Redesigning a nanobody against a peptidase A2 domain-containing protein

The target is a peptidase A2 domain-containing protein from unclassified Candidatus Altiarchaeales.

Target sequence: MDMILFPDWNIESFTFDVQIGNEKFIGFVDTGADDTAIKEESYIRTKREPLPVTVDVETLSGVKALPQDIVEIEFLGISRTSRIVISPRKFAPSLEKTGVEVLIGRRHLNKVVITIDSDSGIEISEKSYS

Starting nanobody, numbered sequentially along its chain: DVQLVESGGGLVQPGGSLRLSCAASGRISSSHLFGWFRQAPGKEREFVVAIPWGPGGDDAVSLEGRFTISRDNAKNTVYLQINSLRPEDTAVYYCASEDVGNGKYSSLGRGGAYWGQGTLVTVSS

Backbone model:
């Protein structure tokens, strides 16, 4: 059973270890995002090189072409390989206070079940193979 | 230990379409990345499109919208569809594969990648 429980569902309680390459990062699930994003300074620690094609993303200053990669992300006993965006900018201030380095978007949540219960917390698990 | 065989190249007219195939053999895992590159005469090899092999199947990254990639996991095959062909698409197209899983420092097209022998696409003007 690969079930992980977060009994308090405030922002600090919903962070966890994320592994990319041989490095660990502080992660947070962002179901509102299509793409998983990693801070540029954190991405450098992976010692990887971005793909030679950028992706257009909406930023505070308009649409910007950002570097991207395709990486395996391991988190909470779950492993997914998909596209990430490398962000040169800080995340939202509330996330910056927690030290979050990786925002896991829907591309790395394929066949993942997330249950949110205001009384019992947040449960994240891998969907059974069909 | 992964071997790749491209096919489907040939002579096509501008505005046409072409579908290239890349048959893979060997051990393939969910952390493998498959992609297509091309090399025109006198130019460096250029990234075209890539797709992860694992469950995120619609997560392709492409140079532009005229290039789409798909896969058939049952046949261990990836396909490159090229639409609205132009004379500048004339090149040798290479399939490439690399395990980009954790514990590796590789991106597709950098060290450790397996390459096919290529298939020639000629777009006659």
């Amino acid at each position: 059973m690969d079930m992980i429980l977060f009994p308090d569902w405030n922002i600090e309680s919903f962070t966890f270890d994320v592994q990319i390459g041989n490095e660990k990062f502080i992660g947070f699930v962002d179901t509102g995002a299509d793409d998983t994003a990693i801070k540029e300074e954190s991405y450098i620690r992976t010692k990887r090189e971005p793909l030679p094609v950028t992706v257009d993303v909406e930023t505070l200053s308009g649409v910007k072409a950002l570097p991207q990669d395709i990486v395996e992300i391991e988190f909470l006993g779950i492993s997914r390989t998909s596209r990430i965006v490398i962000s040169p900018r800080k995340f939202a201030p509330s996330l910056e206070k927690t030290g979050v380095e990786v925002l896991i978007g829907r591309r790395h949540l394929n066949k993942v079940v997330i249950t949110i219960d205001s009384d019992s917390g947040i449960e994240i698990s891998e969907k059974s193979y069909s | 230990d992964v071997q790749l065989v491209e096919s489907g190249g040939g002579l096509v007219q501008p505005g046409g379409s072409l579908r290239l195939s890349c048959a893979a053999s060997g051990r393939i895992s969910s952390s493998h990345l498959f992609g297509w590159f091309r090399q025109a005469p006198g130019k460096e090899r250029e990234f075209v499109v890539a797709i992860p092999w694992g469950p995120g199947g619609d997560d392709a990254v492409s140079l532009e919208g005229r290039f789409t990639i798909s896969r058939d996991n049952a046949k261990n095959t990836v396909y490159l569809q090229i639409n609205s062909l132009r004379p500048e698409d004339t090149a040798v197209y290479y399939c490439a594969s690399e395990d980009v899983g954790n514990g590796k420092y590789s991106s597709l097209g950098r060290g450790g990648a397996y390459w096919g022998q290529g298939t020639l696409v000629t777009v006659s003007s």

All structures and binding outcomes here come from prediction rather than measurement.

Step 1. Predicted annotation for A50G + N102Y + S107T: strongly affinity-reducing. In the starting baseline, the binder's Asn102 in CDR3 hydrogen-bonds to target Gln19, Gly21 and Glu72, its Ser107 bonds to the backbone of target Glu49, and its Ala50 grazes target Ile70. The variant has no reliable modelled pose. A bulky tyrosine may fit poorly in the asparagine's polar niche, but the three swaps cannot be separated.

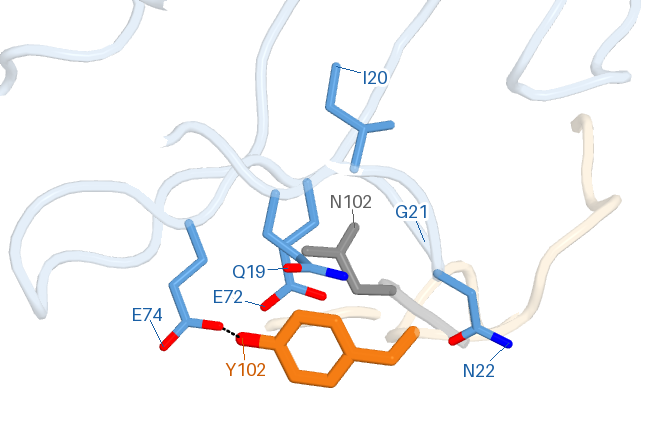
N102Y is shown near target Gln19, Gly21 and Glu72, with the old side chain gray, the new one orange and target residues blue. In every panel, a dashed line is a polar contact in that particular model; a bond that most other predictions lack is treated as absent in the text.

Step 2. Engineered into the baseline, G103T + S107K is predicted to loosen binding greatly. The binder's Gly103 lies lightly against target Gly21 and Asn22, and no convincing complex forms after the swaps. Threonine may restrict the CDR3 backbone, while lysine could bring positive charge close to target Arg48.

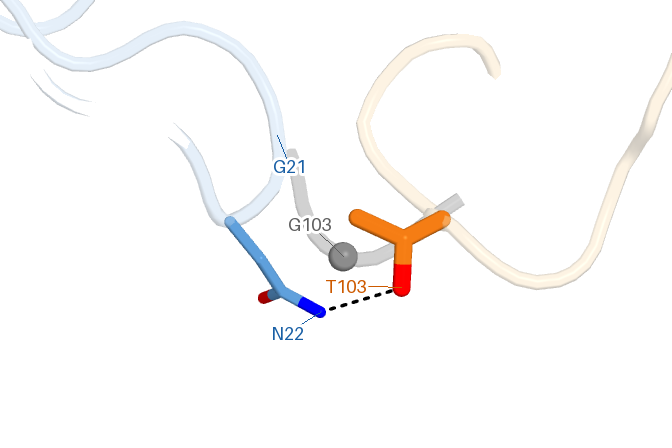
G103T is shown beside target Gly21 and Asn22.

Step 3. Swap in S30T + S107A and the binder is expected to end up much weaker. Ser30 in CDR1 only brushes target Thr81, whereas alanine at binder position 107 removes a hydroxyl that can bond to the target's Glu49 backbone. That loss is a plausible cause, although the variant's placement is too uncertain to confirm it.

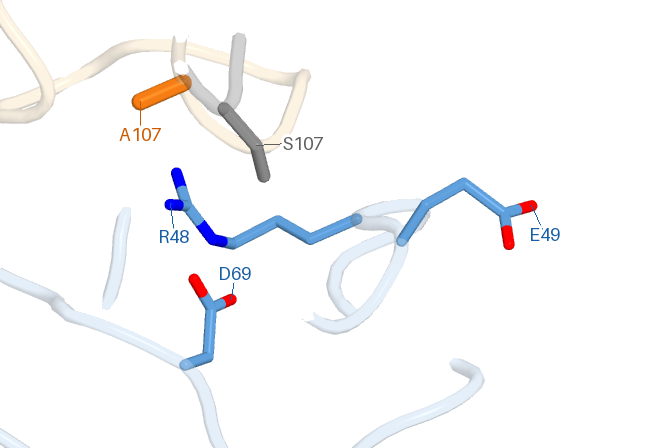
S107A is shown with target Arg48, Glu49 and Asp69.

Step 4. The V100F + S107Q variant gains predicted affinity and becomes the baseline. In CDR3, Val100 makes only glancing contacts, but Phe100 rests against target Arg48, Val71 and Glu72. Gln107 keeps the bond to the target's Glu49 backbone and also lies along Arg48. Both larger side chains appear to fill space that the smaller ones leave open.

Elsewhere, binder Ser31 gains a hydrogen bond to target Glu72, Glu98 forms a salt bridge with target Arg48, and Phe47 reaches target Leu51. Binder Asn102 lets go of target Gln19 and Ile20.

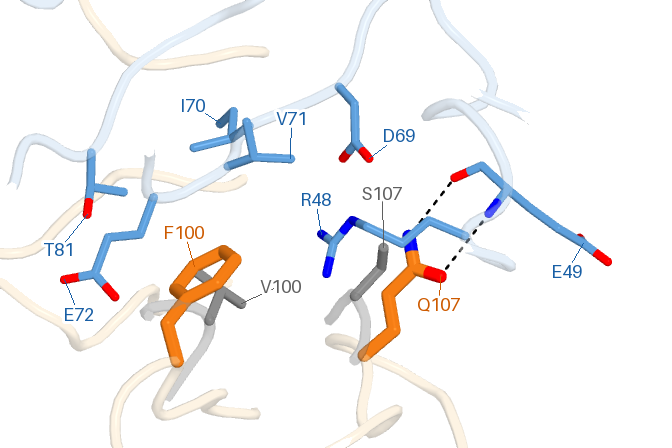
V100F + S107Q is shown with target Arg48, Glu49, Val71 and Glu72, the old binder laid onto the new pose.

Step 5. The G56P + F100M substitution is predicted to reduce affinity sharply, leaving no dependable pose. Gly56 in CDR2 has only slight contact with target Asn110, but proline could distort its loop. Methionine, though hydrophobic, lacks the flat ring that Phe100 sets against target Arg48, Val71 and Glu72. Either swap could be responsible.

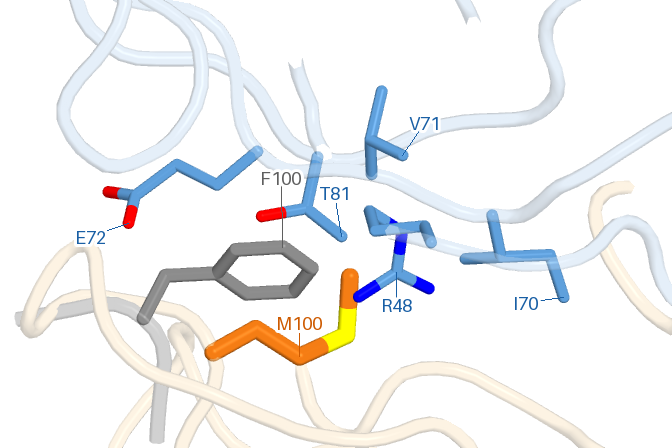
F100M is shown among target Arg48, Val71 and Glu72.

Step 6. Predicted effect on affinity, S31A + S106T + Q107S: detrimental. Binder Ala31 cannot make the serine's hydrogen bond to target Glu72. Ser107 still bonds to the target's Glu49 backbone but gives up glutamine's contact with Arg48, which binder position 106 merely skims as either serine or threonine. The two lost interactions probably account for the decline.

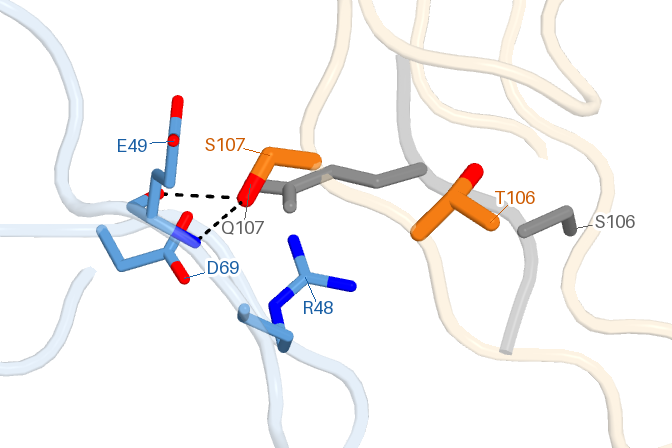
Q107S + S106T is shown near target Arg48, Glu49 and Asp69.

Step 7. Predicted annotation for D59N + E98Q: strongly affinity-reducing. In the baseline, Asp59 in CDR2 hydrogen-bonds to target Ser82 and pairs with target Arg107, while Glu98 in CDR3 pairs with target Arg48. The amides keep roughly the same shapes but remove both negative charges, and no credible complex remains. This suggests that at least one of the salt bridges matters.

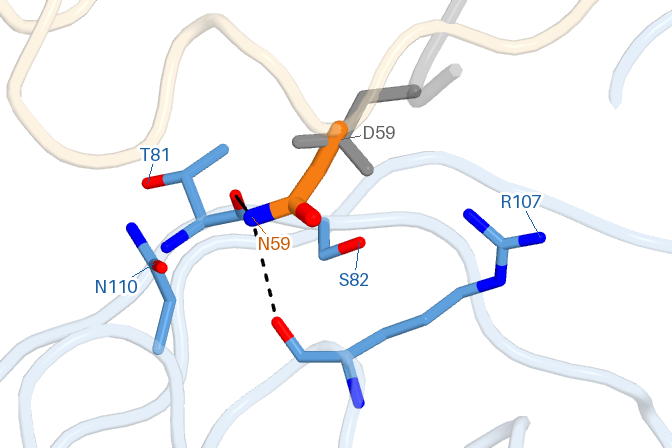
D59N is shown with target Ser82 and Arg107.

Step 8. Introduced into the baseline, P55D + A113S tightens predicted binding, and both swaps are carried forward. Pro55 in CDR2 scarcely meets target Asn110, whereas Asp55 contacts target Lys111 and forms a salt bridge with it. Binder Phe100 also reaches target Thr81. Position 113 in CDR3 makes no lasting contact before or after, so the new charge pair is the likelier explanation.

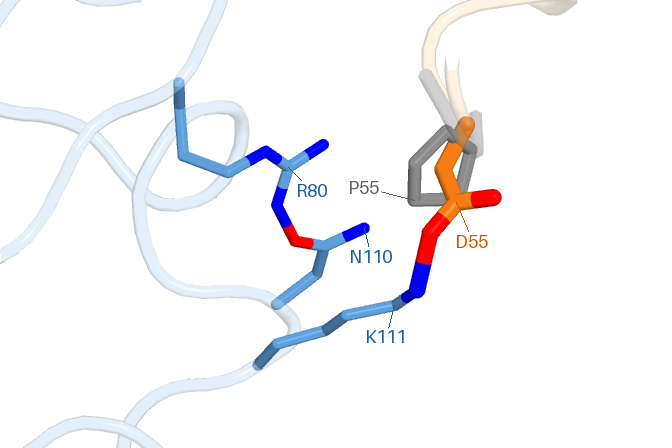
P55D is shown near target Arg80, Asn110 and Lys111.

Step 9. Swap in D59V + Q107L and the modelled binder ends up far weaker, with no settled position on the target. Valine cannot reproduce the bonds from Asp59 to target Ser82 and Arg107. Leucine offers bulk like that of binder Gln107 but has no polar group for the target's Glu49 backbone. Hydrophobic surface seems a poor replacement at one or both sites.

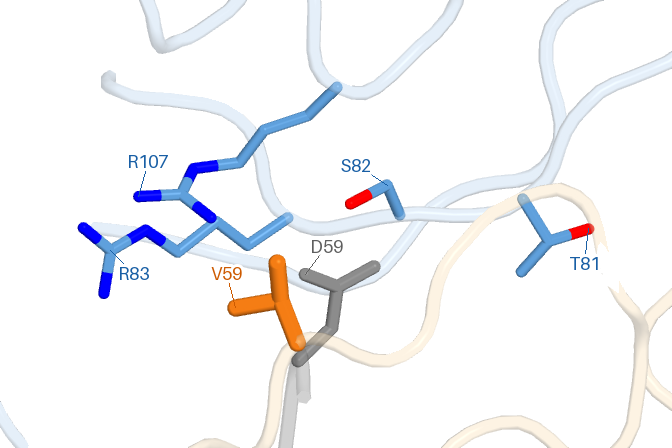
D59V is shown beside target Ser82, Arg83 and Arg107.

Step 10. The L33V + G103R + Y105S variant gains predicted affinity and is the new baseline. Val33 in CDR1 retains leucine's hydrophobic contact with target Ile70. In CDR3, Arg103 loses the glycine's backbone hydrogen bond to target Asn22, and Ser105 gives up the tyrosine's contact with that residue. Binder Phe100 also leaves target Thr81. These contacts do not explain the gain, but they suggest that a grip on Asn22 is dispensable.

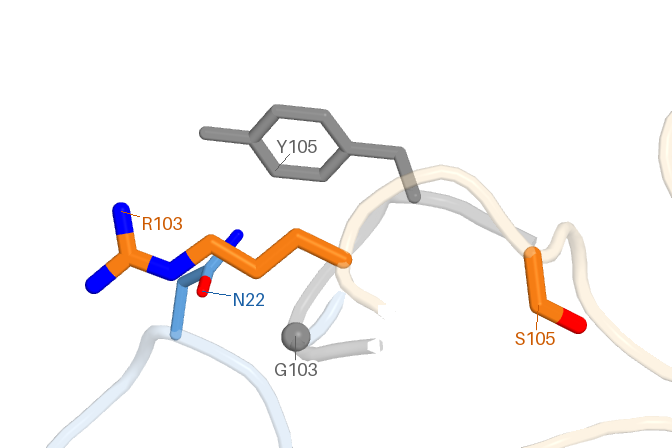
Y105S + G103R is shown near target Asn22, the old binder laid onto the new pose.

Step 11. The S30I + P52T substitution is expected to reduce affinity severely. Binder Ile30 loses the backbone hydrogen bond that Ser30 makes to target Thr81. In CDR2, Thr52 still touches Thr81 but lacks proline's contact with target Ile70.

The binder's Ser31, Phe47 and Glu98 also lose their contacts with target Glu72, Val53 and Arg48, respectively. Binder Phe100 now meets Ile70 and Ser106 bonds to Arg48, apparently too little to offset such widespread losses.

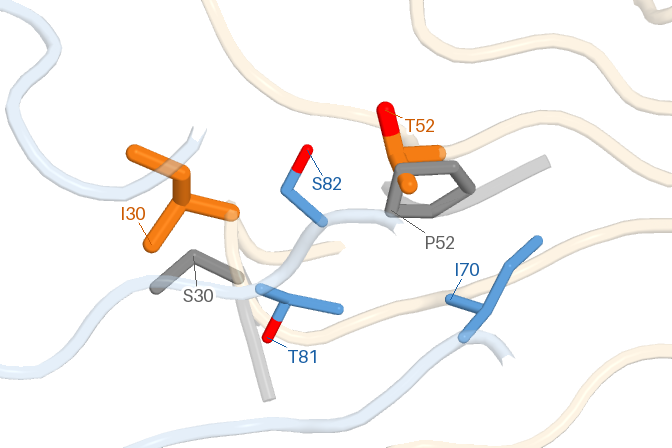
P52T + S30I is shown with target Ile70, Thr81 and Ser82.

Step 12. Predicted effect on affinity, S31R + V33I + P52N: detrimental. Binder Arg31 trades a hydrogen bond to target Glu72 for salt bridges with Glu72 and Glu74, and Ile33 stays against target Ile70. Asn52 bonds to the target's Thr81 backbone but leaves Ile70. Binder Asp59 and Val61 also gain contacts with target Arg83 and Val53. The added interactions may not repay the loss of proline's rigidity and hydrophobic contact.

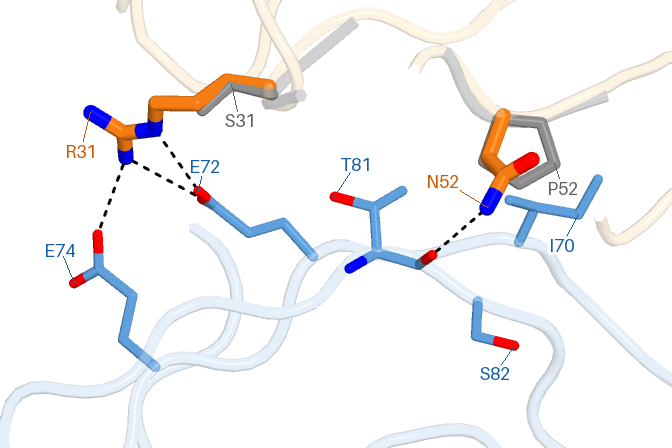
S31R + P52N is shown with target Ile70, Glu72, Glu74 and Thr81.

Step 13. Predicted annotation for S30Y + F100R: strongly affinity-reducing. Binder Tyr30 loses the backbone bond to target Thr81. Arg100 pairs with target Asp69 and bonds to the Ile70 backbone, but replaces the ring's snug fit with a positive charge beside target Arg48. Repulsion may explain why binder Glu98 and Gln107 both lose hold of Arg48. The bond from binder Ser31 to target Glu72 also disappears, while binder Arg110 gains a salt bridge with target Glu49.

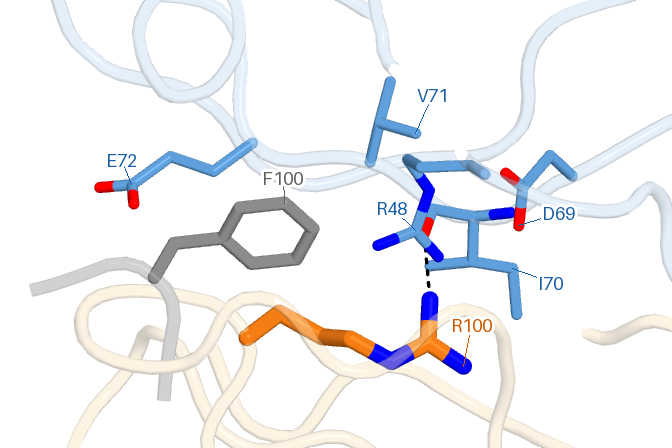
F100R is shown among target Arg48, Asp69 and Ile70.

Step 14. Built into the baseline, S31G + D59E + R110Y is predicted to loosen binding drastically, and no trustworthy pose emerges. Glycine removes the binder hydroxyl facing target Glu72, and tyrosine replaces a CDR3 arginine lying loosely near target Glu49. Glu59 keeps its charge but may be too long to engage target Ser82 and Arg107 as aspartate does. No single swap can be blamed.

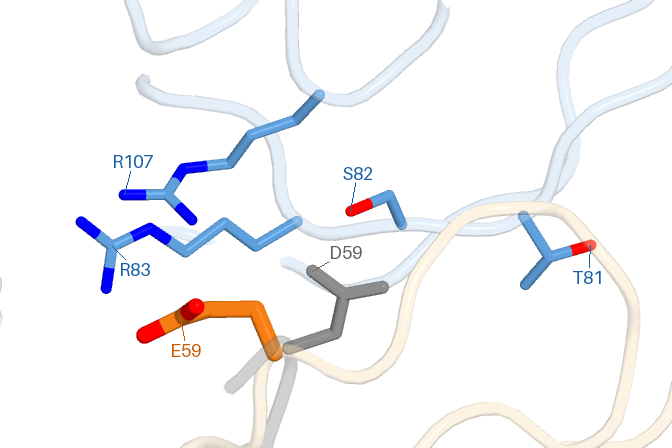
D59E is shown near target Ser82 and Arg107.

Step 15. Swap in V33P + R103P and the binder is expected to end up much weaker, again without a clear docking position. Binder Val33 sits against target Ile70, while Arg103 hardly meets target Asn22. Proline restricts the backbone and removes its amide hydrogen, so either swap could misshape its loop.

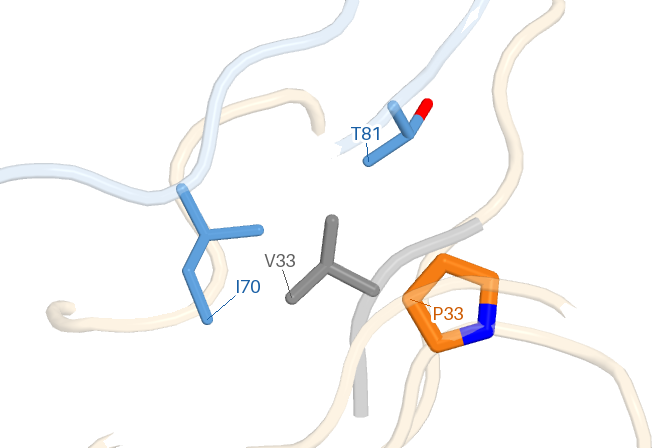
V33P is shown beside target Ile70 and Thr81.

The best design is the baseline from step 10, carrying L33V + P55D + V100F + G103R + Y105S + S107Q + A113S. Its interface is confidently modelled, and it is predicted to bind far better than the starting nanobody.

Final sequence: DVQLVESGGGLVQPGGSLRLSCAASGRISSSHVFGWFRQAPGKEREFVVAIPWGDGGDDAVSLEGRFTISRDNAKNTVYLQINSLRPEDTAVYYCASEDFGNRKSSQLGRGGSYWGQGTLVTVSS

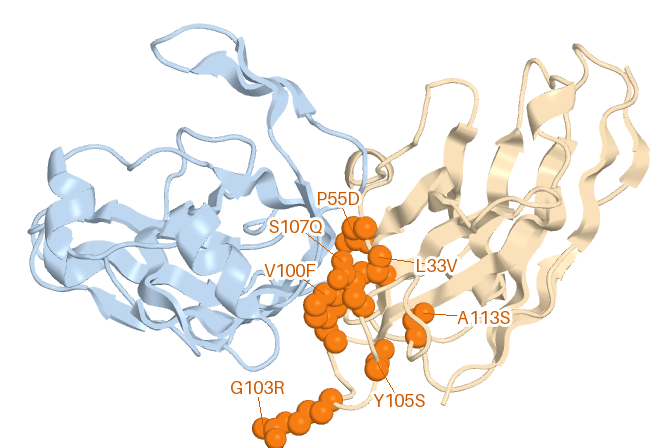
The final complex is shown with the target pale blue, the binder pale orange and side chains that differ from the start as orange spheres.

The predictions favor hydrophobic cover for the target's Ile70 strand and its Leu51 to Val53 loop, supplied by binder Val33, Pro52 and the framework residues Phe47 and Val61. Around target Arg48, they favor an aromatic ring at binder position 100, an acid at 98 and a glutamine at 107 that also bonds to the target's Glu49 backbone. Binder Asp59 suits target Ser82 and Arg107, while the small serines at 30 and 31 serve target Thr81 and Glu72. An acid at binder position 55 may help, although its bridge to target Lys111 is not among the final design's main contacts.

The predictions disfavor positive charge beside target Arg48, replacing binder Asp59 or Pro52, bulk at position 30 and new prolines in the binding loops. Because every swap is tested alongside others, each of these preferences remains an inference.